Shaping a helical minibinder to a PsbP C-terminal domain

A tyrosine on one of the target's helices, with a lysine beside it, marked the edge of a broad and largely hydrophobic site that extended across a β-sheet. The target was a PsbP C-terminal domain-containing protein from Chlamydiota, and the binder was a three-helix design of 80 residues. All structures and outcomes described here were predicted by computation, and none was measured.

Target sequence: MKKWILAFFIFSIMLSSYSYTWEKLYSIEGECEISFPNKPHHMKQVVPVQDLNAFMNYDVYMSFVDDENSICMMIVVDFPTEIDITKEKQSLEGFINGVINYKEDKKLLYANFSEFNQLNALDFLLESDNRFFKGKAIIADSRLYLIAMEYNSNLDLDKTFNKYIDSFNLKNHSN

Starting binder: EEKDFKKKKELKKKFKEEFKEILEKLKKDGGNFEFIEEFLEFFFELLDKFFEKYSPDIAERFFFIVMAFLFFVAAAFKNN

Predicted structure:
């Protein structure tokens, strides 16, 4: 057998062993779409906010990859009121500062303000115990999105992360 | 397996204590965070399902992500 044919055959077997089954999710409640590397689990909760006589909705989407080596997560929250646009960056700063102060073993590698469809967003990367927590937080009027991946820092998952984060699209905010 | 069961019980207790500490911190900064307590009940129901399928290490990593999100929600409420 020629070395080329054997190498091609081995390569094909290895590809099928490590391929993800990407699952496109259409979230009606979140008015968004996103693709997960594996079919996500979806959990939903509706919580009353008595002071406002209103409800807050939580949707959690979670997908595990590579035998629990990484976690892709999207969390969507609907506030009963709009978030003050002049304070959205303060809220994004409060988020990341809360996370890094929660446990002192978290190292902030970066946190950069960005725009997503003209919405305020924060791109971030944290490291702890050789694990990365990488993602994007987005504020869309009364809705919060946290789109994140948690994975071992010695794994080269940049392509997977970029595919995950770039698959996120807002309905009714698209160009 | 029995070792995992004991670790899962310890983790749930640890998470409950950590959440309580964070909630007290958030209350000191002002505001009403009753909705976070109801979210914690939801989280523990979710965590019980996770312990049926996954290791305690996954639960610990999941708890961190939930706590990160609670800080997002709390920060948004503080400024609203």
């Amino acid at each position: 057998m020629k070395k080329w044919i054997l190498a091609f055959f081995i390569f094909s077997i290895m590809l099928s062993s490590y391929s993800y089954t990407w699952e496109k999710l259409y979230s009606i409640e979140g008015e968004c779409e996103i693709s997960f590397p594996n079919k996500p689990h979806h959990m939903k909760q509706v919580v009353p906010v008595q002071d406002l006589n209103a409800f807050m909705n939580y949707d959690v989407y979670m997908s595990f990859v590579d035998d629990e080596n990484s976690i892709c997560m999207m969390i969507v929250v609907d506030f009963p009121t709009e978030i003050d646009i002049t304070k959205e960056k303060q809220s994004l700063e409060g988020f990341i500062n809360g996370v890094i102060n929660y446990k002192e073993d978290k190292k902030l590698l970066y946190a950069n303000f960005s725009e997503f469809n003209q919405l305020n967003a924060l791109d971030f990367l944290l490291e702890s115990d050789n694990r990365f927590f990488k993602g994007k937080a987005i504020i869309a009027d009364s809705r919060l999105y946290l789109i994140a991946m948690e994975y071992n820092s010695n794994l080269d998952l940049d392509k997977t992360f970029n595919k995950y984060i770039d698959s996120f699209n807002l309905k009714n905010h698209s160009n | 397996e029995e070792k995992d069961f004991k670790k899962k019980k310890e983790l749930k207790k640890k998470f409950k204590e950590e959440f309580k500490e964070i909630l007290e911190k958030l209350k000191k900064d002002g505001g009403n965070f009753e909705f976070i307590e109801e979210f914690l009940e939801f989280f523990f129901e979710l965590l019980d399902k996770f312990f049926e399928k996954y290791s305690p290490d996954i639960a610990e990593r999941f708890f961190f992500i939930v706590m990160a999100f609670l800080f997002f929600v709390a920060a948004a409420f503080k400024n609203n």

Each round tested one substitution in the incumbent, the best design up to that point.

The first round tested F50M in the binder's second helix, where Phe50 rested against the target's Met62 and Phe64. The predicted association seemed to hold. Methionine reached the same residues, suggesting that a flexible hydrophobic chain could stand in for the ring. The starting design remained the incumbent.

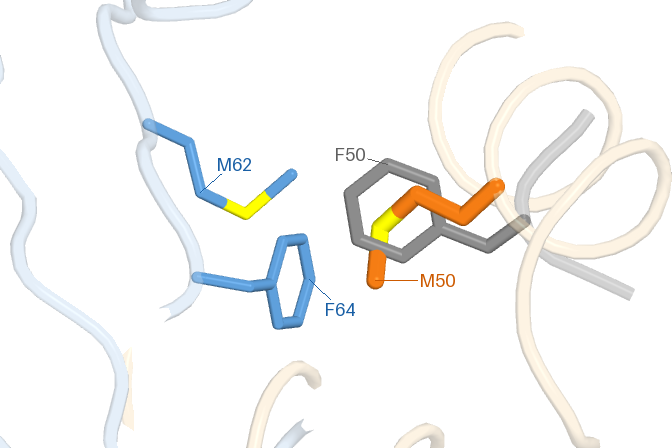
F50M beside the target's Met62 and Phe64, with the old side chain in gray, the new one in orange and target residues in blue. Here and below, any dashes link polar atoms that lie close in one sampled model; a bond that most other predictions lack is treated as absent in the text.

E38N shortened and neutralized a second-helix glutamate that lay against the target's Val47 and Pro48. In the model, the variant was probably indistinguishable from the incumbent, and it was set aside. Asparagine kept the Val47 contact and hydrogen-bonded to the backbone of Pro48, so the charge appeared dispensable.

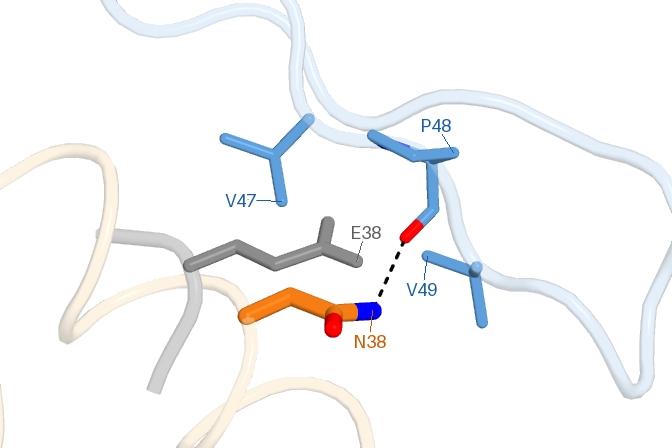
E38N with the target's Val47, Pro48 and Val49.

F77E placed an acid near the end of the third helix, where the ring had contacted the target's Met56 and Phe79. The binder was predicted to bind as before, and Phe77 stayed. Glutamate only grazed Phe79, which implied that the ring's contacts contributed little.

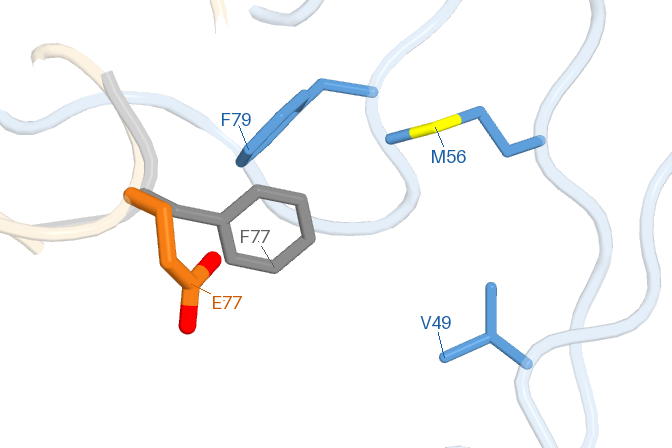
F77E with the target's Val49, Met56 and Phe79.

I58N altered the start of the third helix, where isoleucine touched the target's Phe64 and Glu68. The modelled interaction gained strength, and the variant became the incumbent. Asparagine formed a hydrogen bond with Glu68. A polar amide was plausibly a better neighbor for that carboxylate than a hydrocarbon, although contacts also shifted elsewhere.

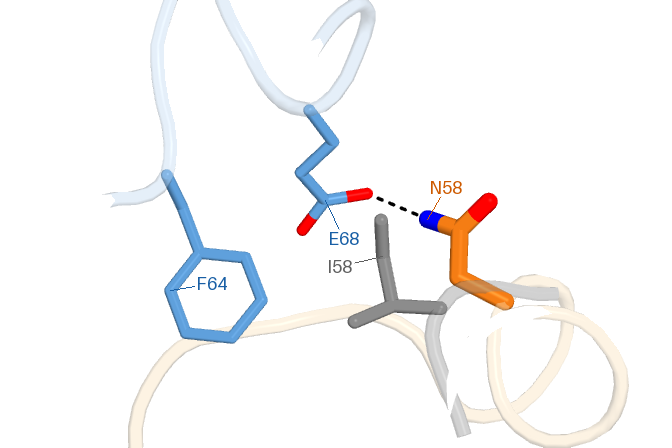
I58N with the target's Phe64 and Glu68.

F77I returned to the binder's Phe77, which now touched the target's Val49, Met56 and Phe79. The calculations indicated a neutral effect on complex formation, and the substitution was not kept. Isoleucine retained only Phe79. Together with the glutamate variant, this suggested that the position did not need an aromatic ring.

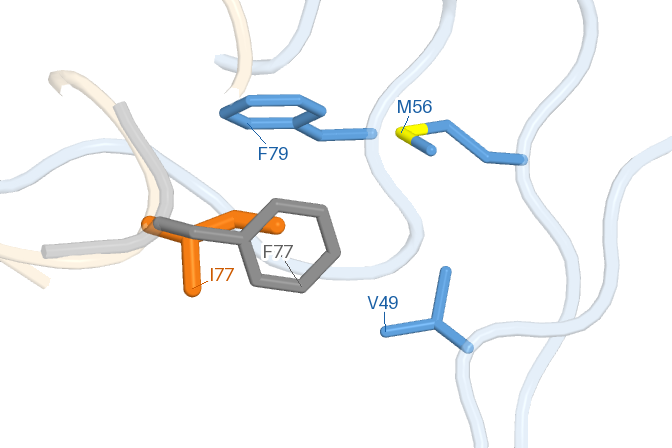
F77I with the target's Val49, Met56 and Phe79.

With I65K, a charge entered the middle of the third helix, where isoleucine had met the target's Ile71 and Met73. Predicted association appeared unchanged, as did the incumbent. Lysine lay along Met73 and Phe133 and formed a salt bridge with Glu150. That pairing may have offset the cost of bringing a charge into hydrophobic surroundings.

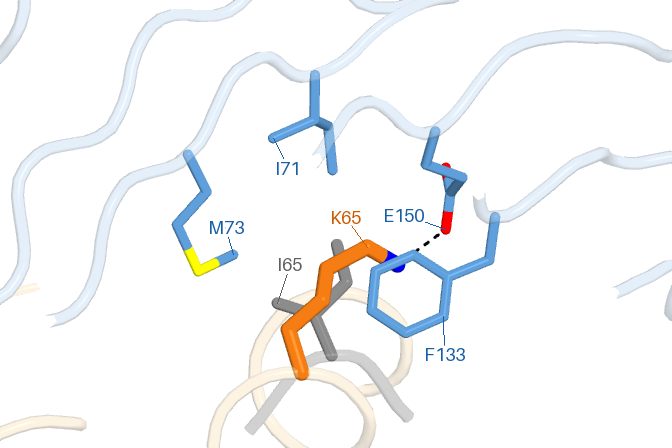
I65K with the target's Ile71, Met73, Phe133 and Glu150.

F72I reduced a third-helix side chain that sat in a pocket lined by the target's Leu92, Phe95, Ala137, Ile139, Leu144 and Leu146. The modelled complex was probably looser than the incumbent's, and the variant was dropped. Isoleucine reached only Phe95 and Leu144. Hydrophobicity alone seemed insufficient, since the shorter, branched chain left much of the pocket untouched.

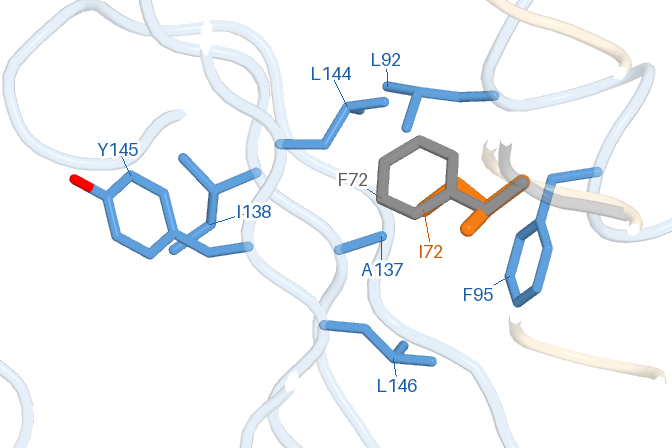
F72I among target residues including Leu92, Phe95, Ala137, Leu144 and Leu146.

F69W enlarged the ring one helical turn earlier, which lay on the target's Tyr58, Ile75 and Val77. This binder was expected to bind about as readily as the incumbent and did not replace it. Tryptophan met the same residues, so the sheet apparently had room for the extra bulk but offered it no new partner.

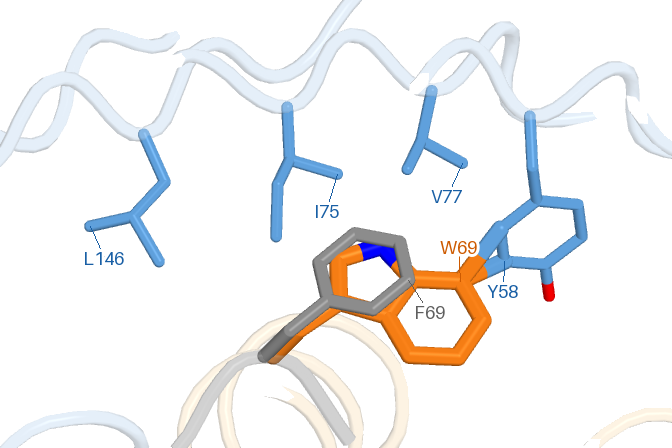
F69W with the target's Tyr58, Ile75, Val77 and Leu146.

S55H changed the loop before the third helix, where serine only brushed the target's Glu68. The interaction kept its computed strength, and serine was retained. Histidine made no lasting contact with the target, as might be expected of a position on the margin of the interface.

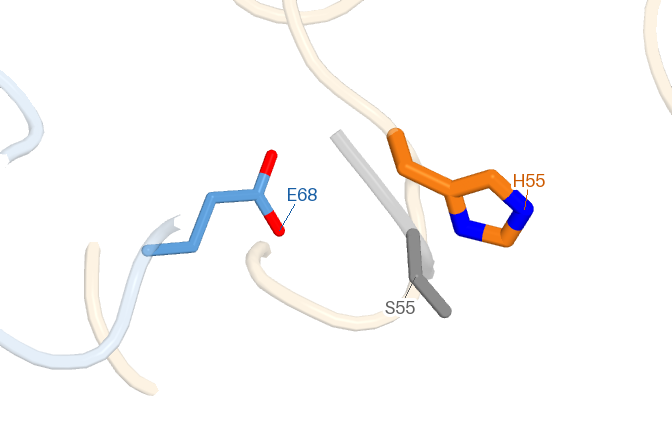
S55H near the target's Glu68.

A76E lengthened a small third-helix residue that touched the target's Phe79 and Leu144. The calculations found the substitution neutral for complex formation, and it was not carried forward. Glutamate preserved those contacts, reached Ile83 and hydrogen-bonded to Ser91. The additions may have been balanced by the cost of partly burying a carboxylate.

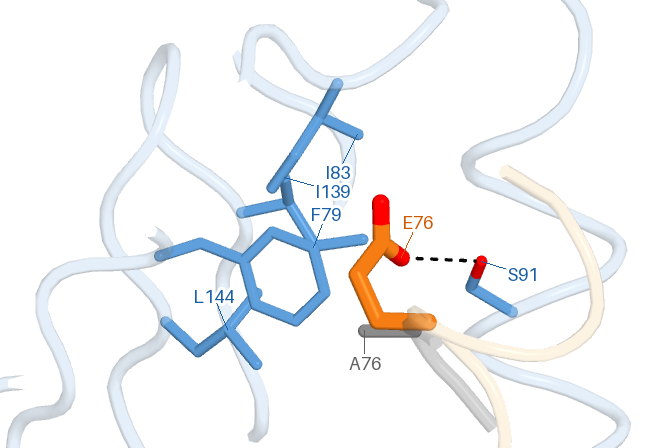
A76E with the target's Phe79, Ile83, Ser91, Ile139 and Leu144.

I22R replaced a first-helix isoleucine that leaned on the target's Tyr102. Association again seemed to hold in the prediction, leaving the incumbent in place. Arginine still lay against the tyrosine and added a hydrogen bond to its backbone. Its long aliphatic stem probably supplied much the same contact as isoleucine had.

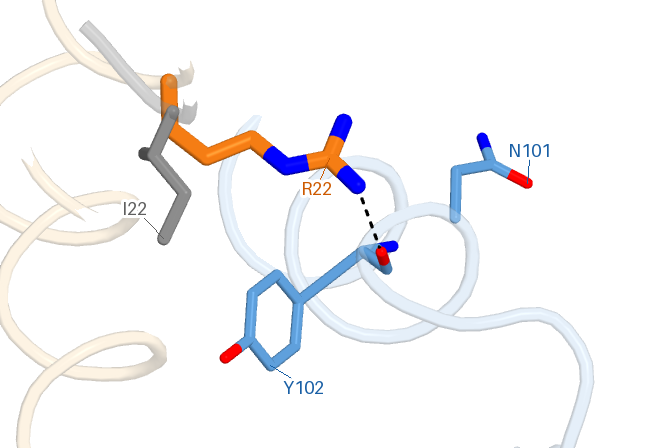
I22R with the target's Asn101 and Tyr102.

F42A removed a second-helix ring that spanned the target's Met43, Gln45, Tyr58 and Val60. The variant was predicted to be probably tighter, and it became the incumbent. Alanine touched only Gln45, but the binder's Glu45 and Leu46 now also engaged that glutamine, the former through a hydrogen bond. Removing the ring may have let the helix settle better against the strand. That hydrogen bond had also appeared with F77I and I65K without benefit, however, so it was unlikely to be the whole explanation.

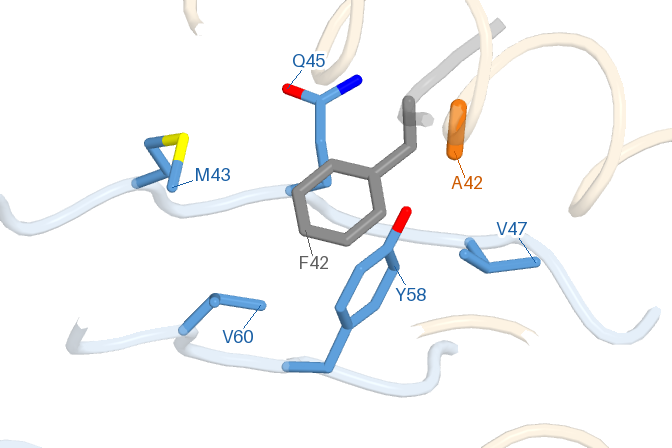
F42A with the target's Met43, Gln45, Val47, Tyr58 and Val60.

A75Q extended a third-helix alanine facing Ser91 and Gly94 on a target helix. The binder was now predicted to bind more readily, and the substitution joined I58N and F42A in the incumbent. Glutamine touched the same residues, while the binder's Asn79 gained a hydrogen bond to the target's Gln90. Glycine leaves an open patch on a helix, which a longer side chain might cover more fully, though the contacts alone did not settle the reason.

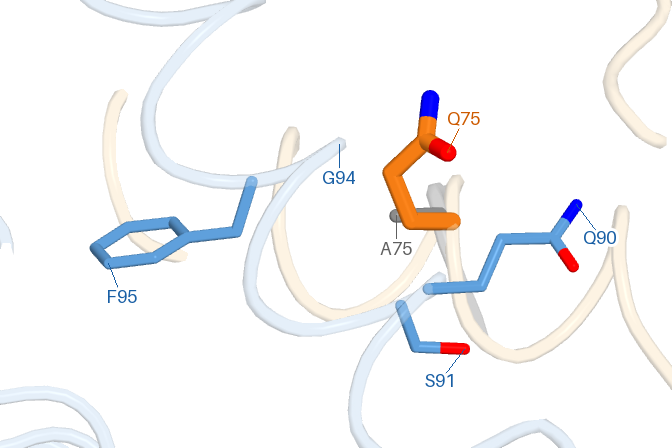
A75Q with the target's Gln90, Ser91, Gly94 and Phe95.

E18L put a hydrophobic residue in place of a first-helix glutamate that hydrogen-bonded to the target's Tyr102 and formed a salt bridge with Lys103. The modelled interaction lost a great deal of strength, and the variant was rejected. Leucine could make neither bond and scarcely reached the tyrosine. The salt bridge may have been the more important loss, because the hydrogen bond had disappeared in the F77I variant without evident cost.

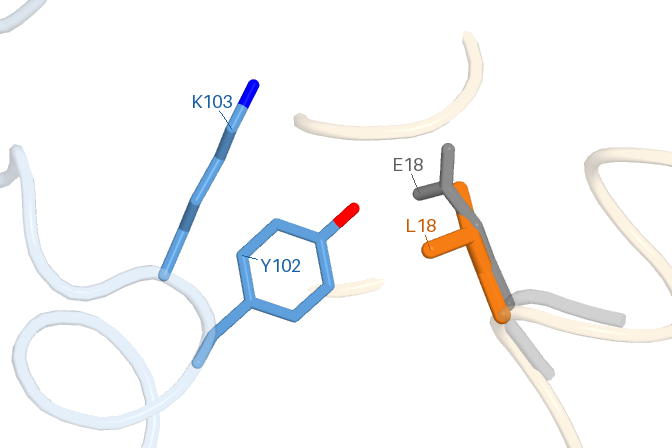
E18L with the target's Tyr102 and Lys103.

A68G deleted a methyl group in the third helix that nestled against the target's Val99 and Phe133. The calculations indicated that this disfavored complex formation, and alanine was kept. Glycine made only faint contact with Phe95 and Val99. It probably left a small cavity, and its flexibility may also have destabilized the helix.

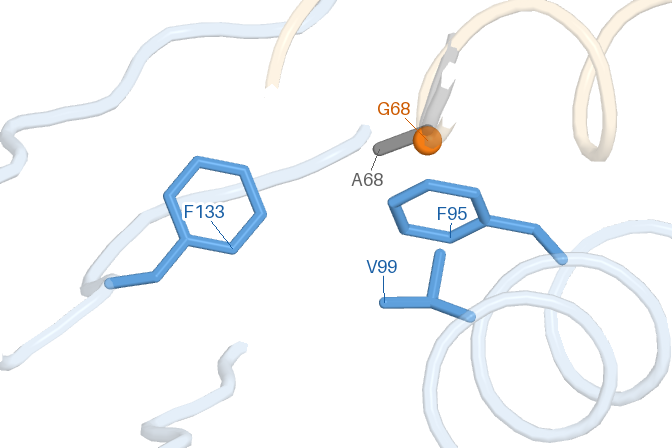
A68G with the target's Phe95, Val99 and Phe133.

The best design overall therefore carried F42A, I58N and A75Q. It was predicted to bind far better than the starting design, and its interface was modelled with confidence.

Final binder: EEKDFKKKKELKKKFKEEFKEILEKLKKDGGNFEFIEEFLEAFFELLDKFFEKYSPDNAERFFFIVMAFLFFVAQAFKNN

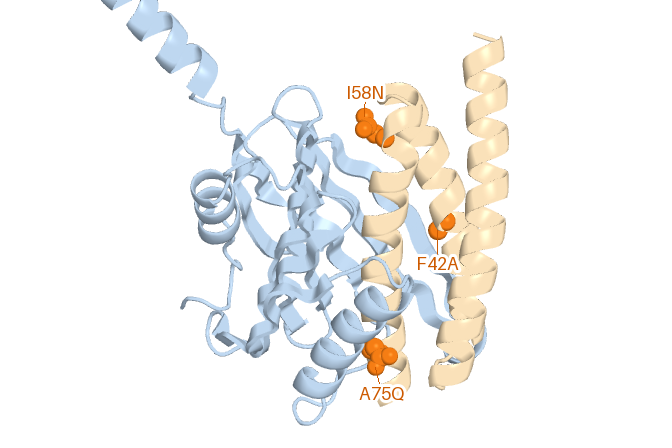
The whole final complex, with the target in pale blue, the binder in pale orange and the side chains that differ from the start as orange spheres.

Taken together, the predictions favored a third helix with closely fitted hydrophobic side chains: a large ring at binder position 72 for the pocket around the target's Phe95 and Leu144, and alanine at 68 against Val99 and Phe133. Around this core they favored glutamate at 18 for the target's Tyr102 and Lys103, asparagine at 58 for Glu68, and glutamine at 75 over Ser91 and Gly94. A small residue was preferred at 42, opposite the target's Gln45. Binder positions 22, 38, 50, 55, 65, 69, 76 and 77 tolerated the alternatives tried, and new polar bonds there brought no predicted gain. The features to avoid, on these predictions, were a hydrophobic replacement for the acid at 18, a smaller side chain at 72, glycine at 68 and a bulky ring at 42.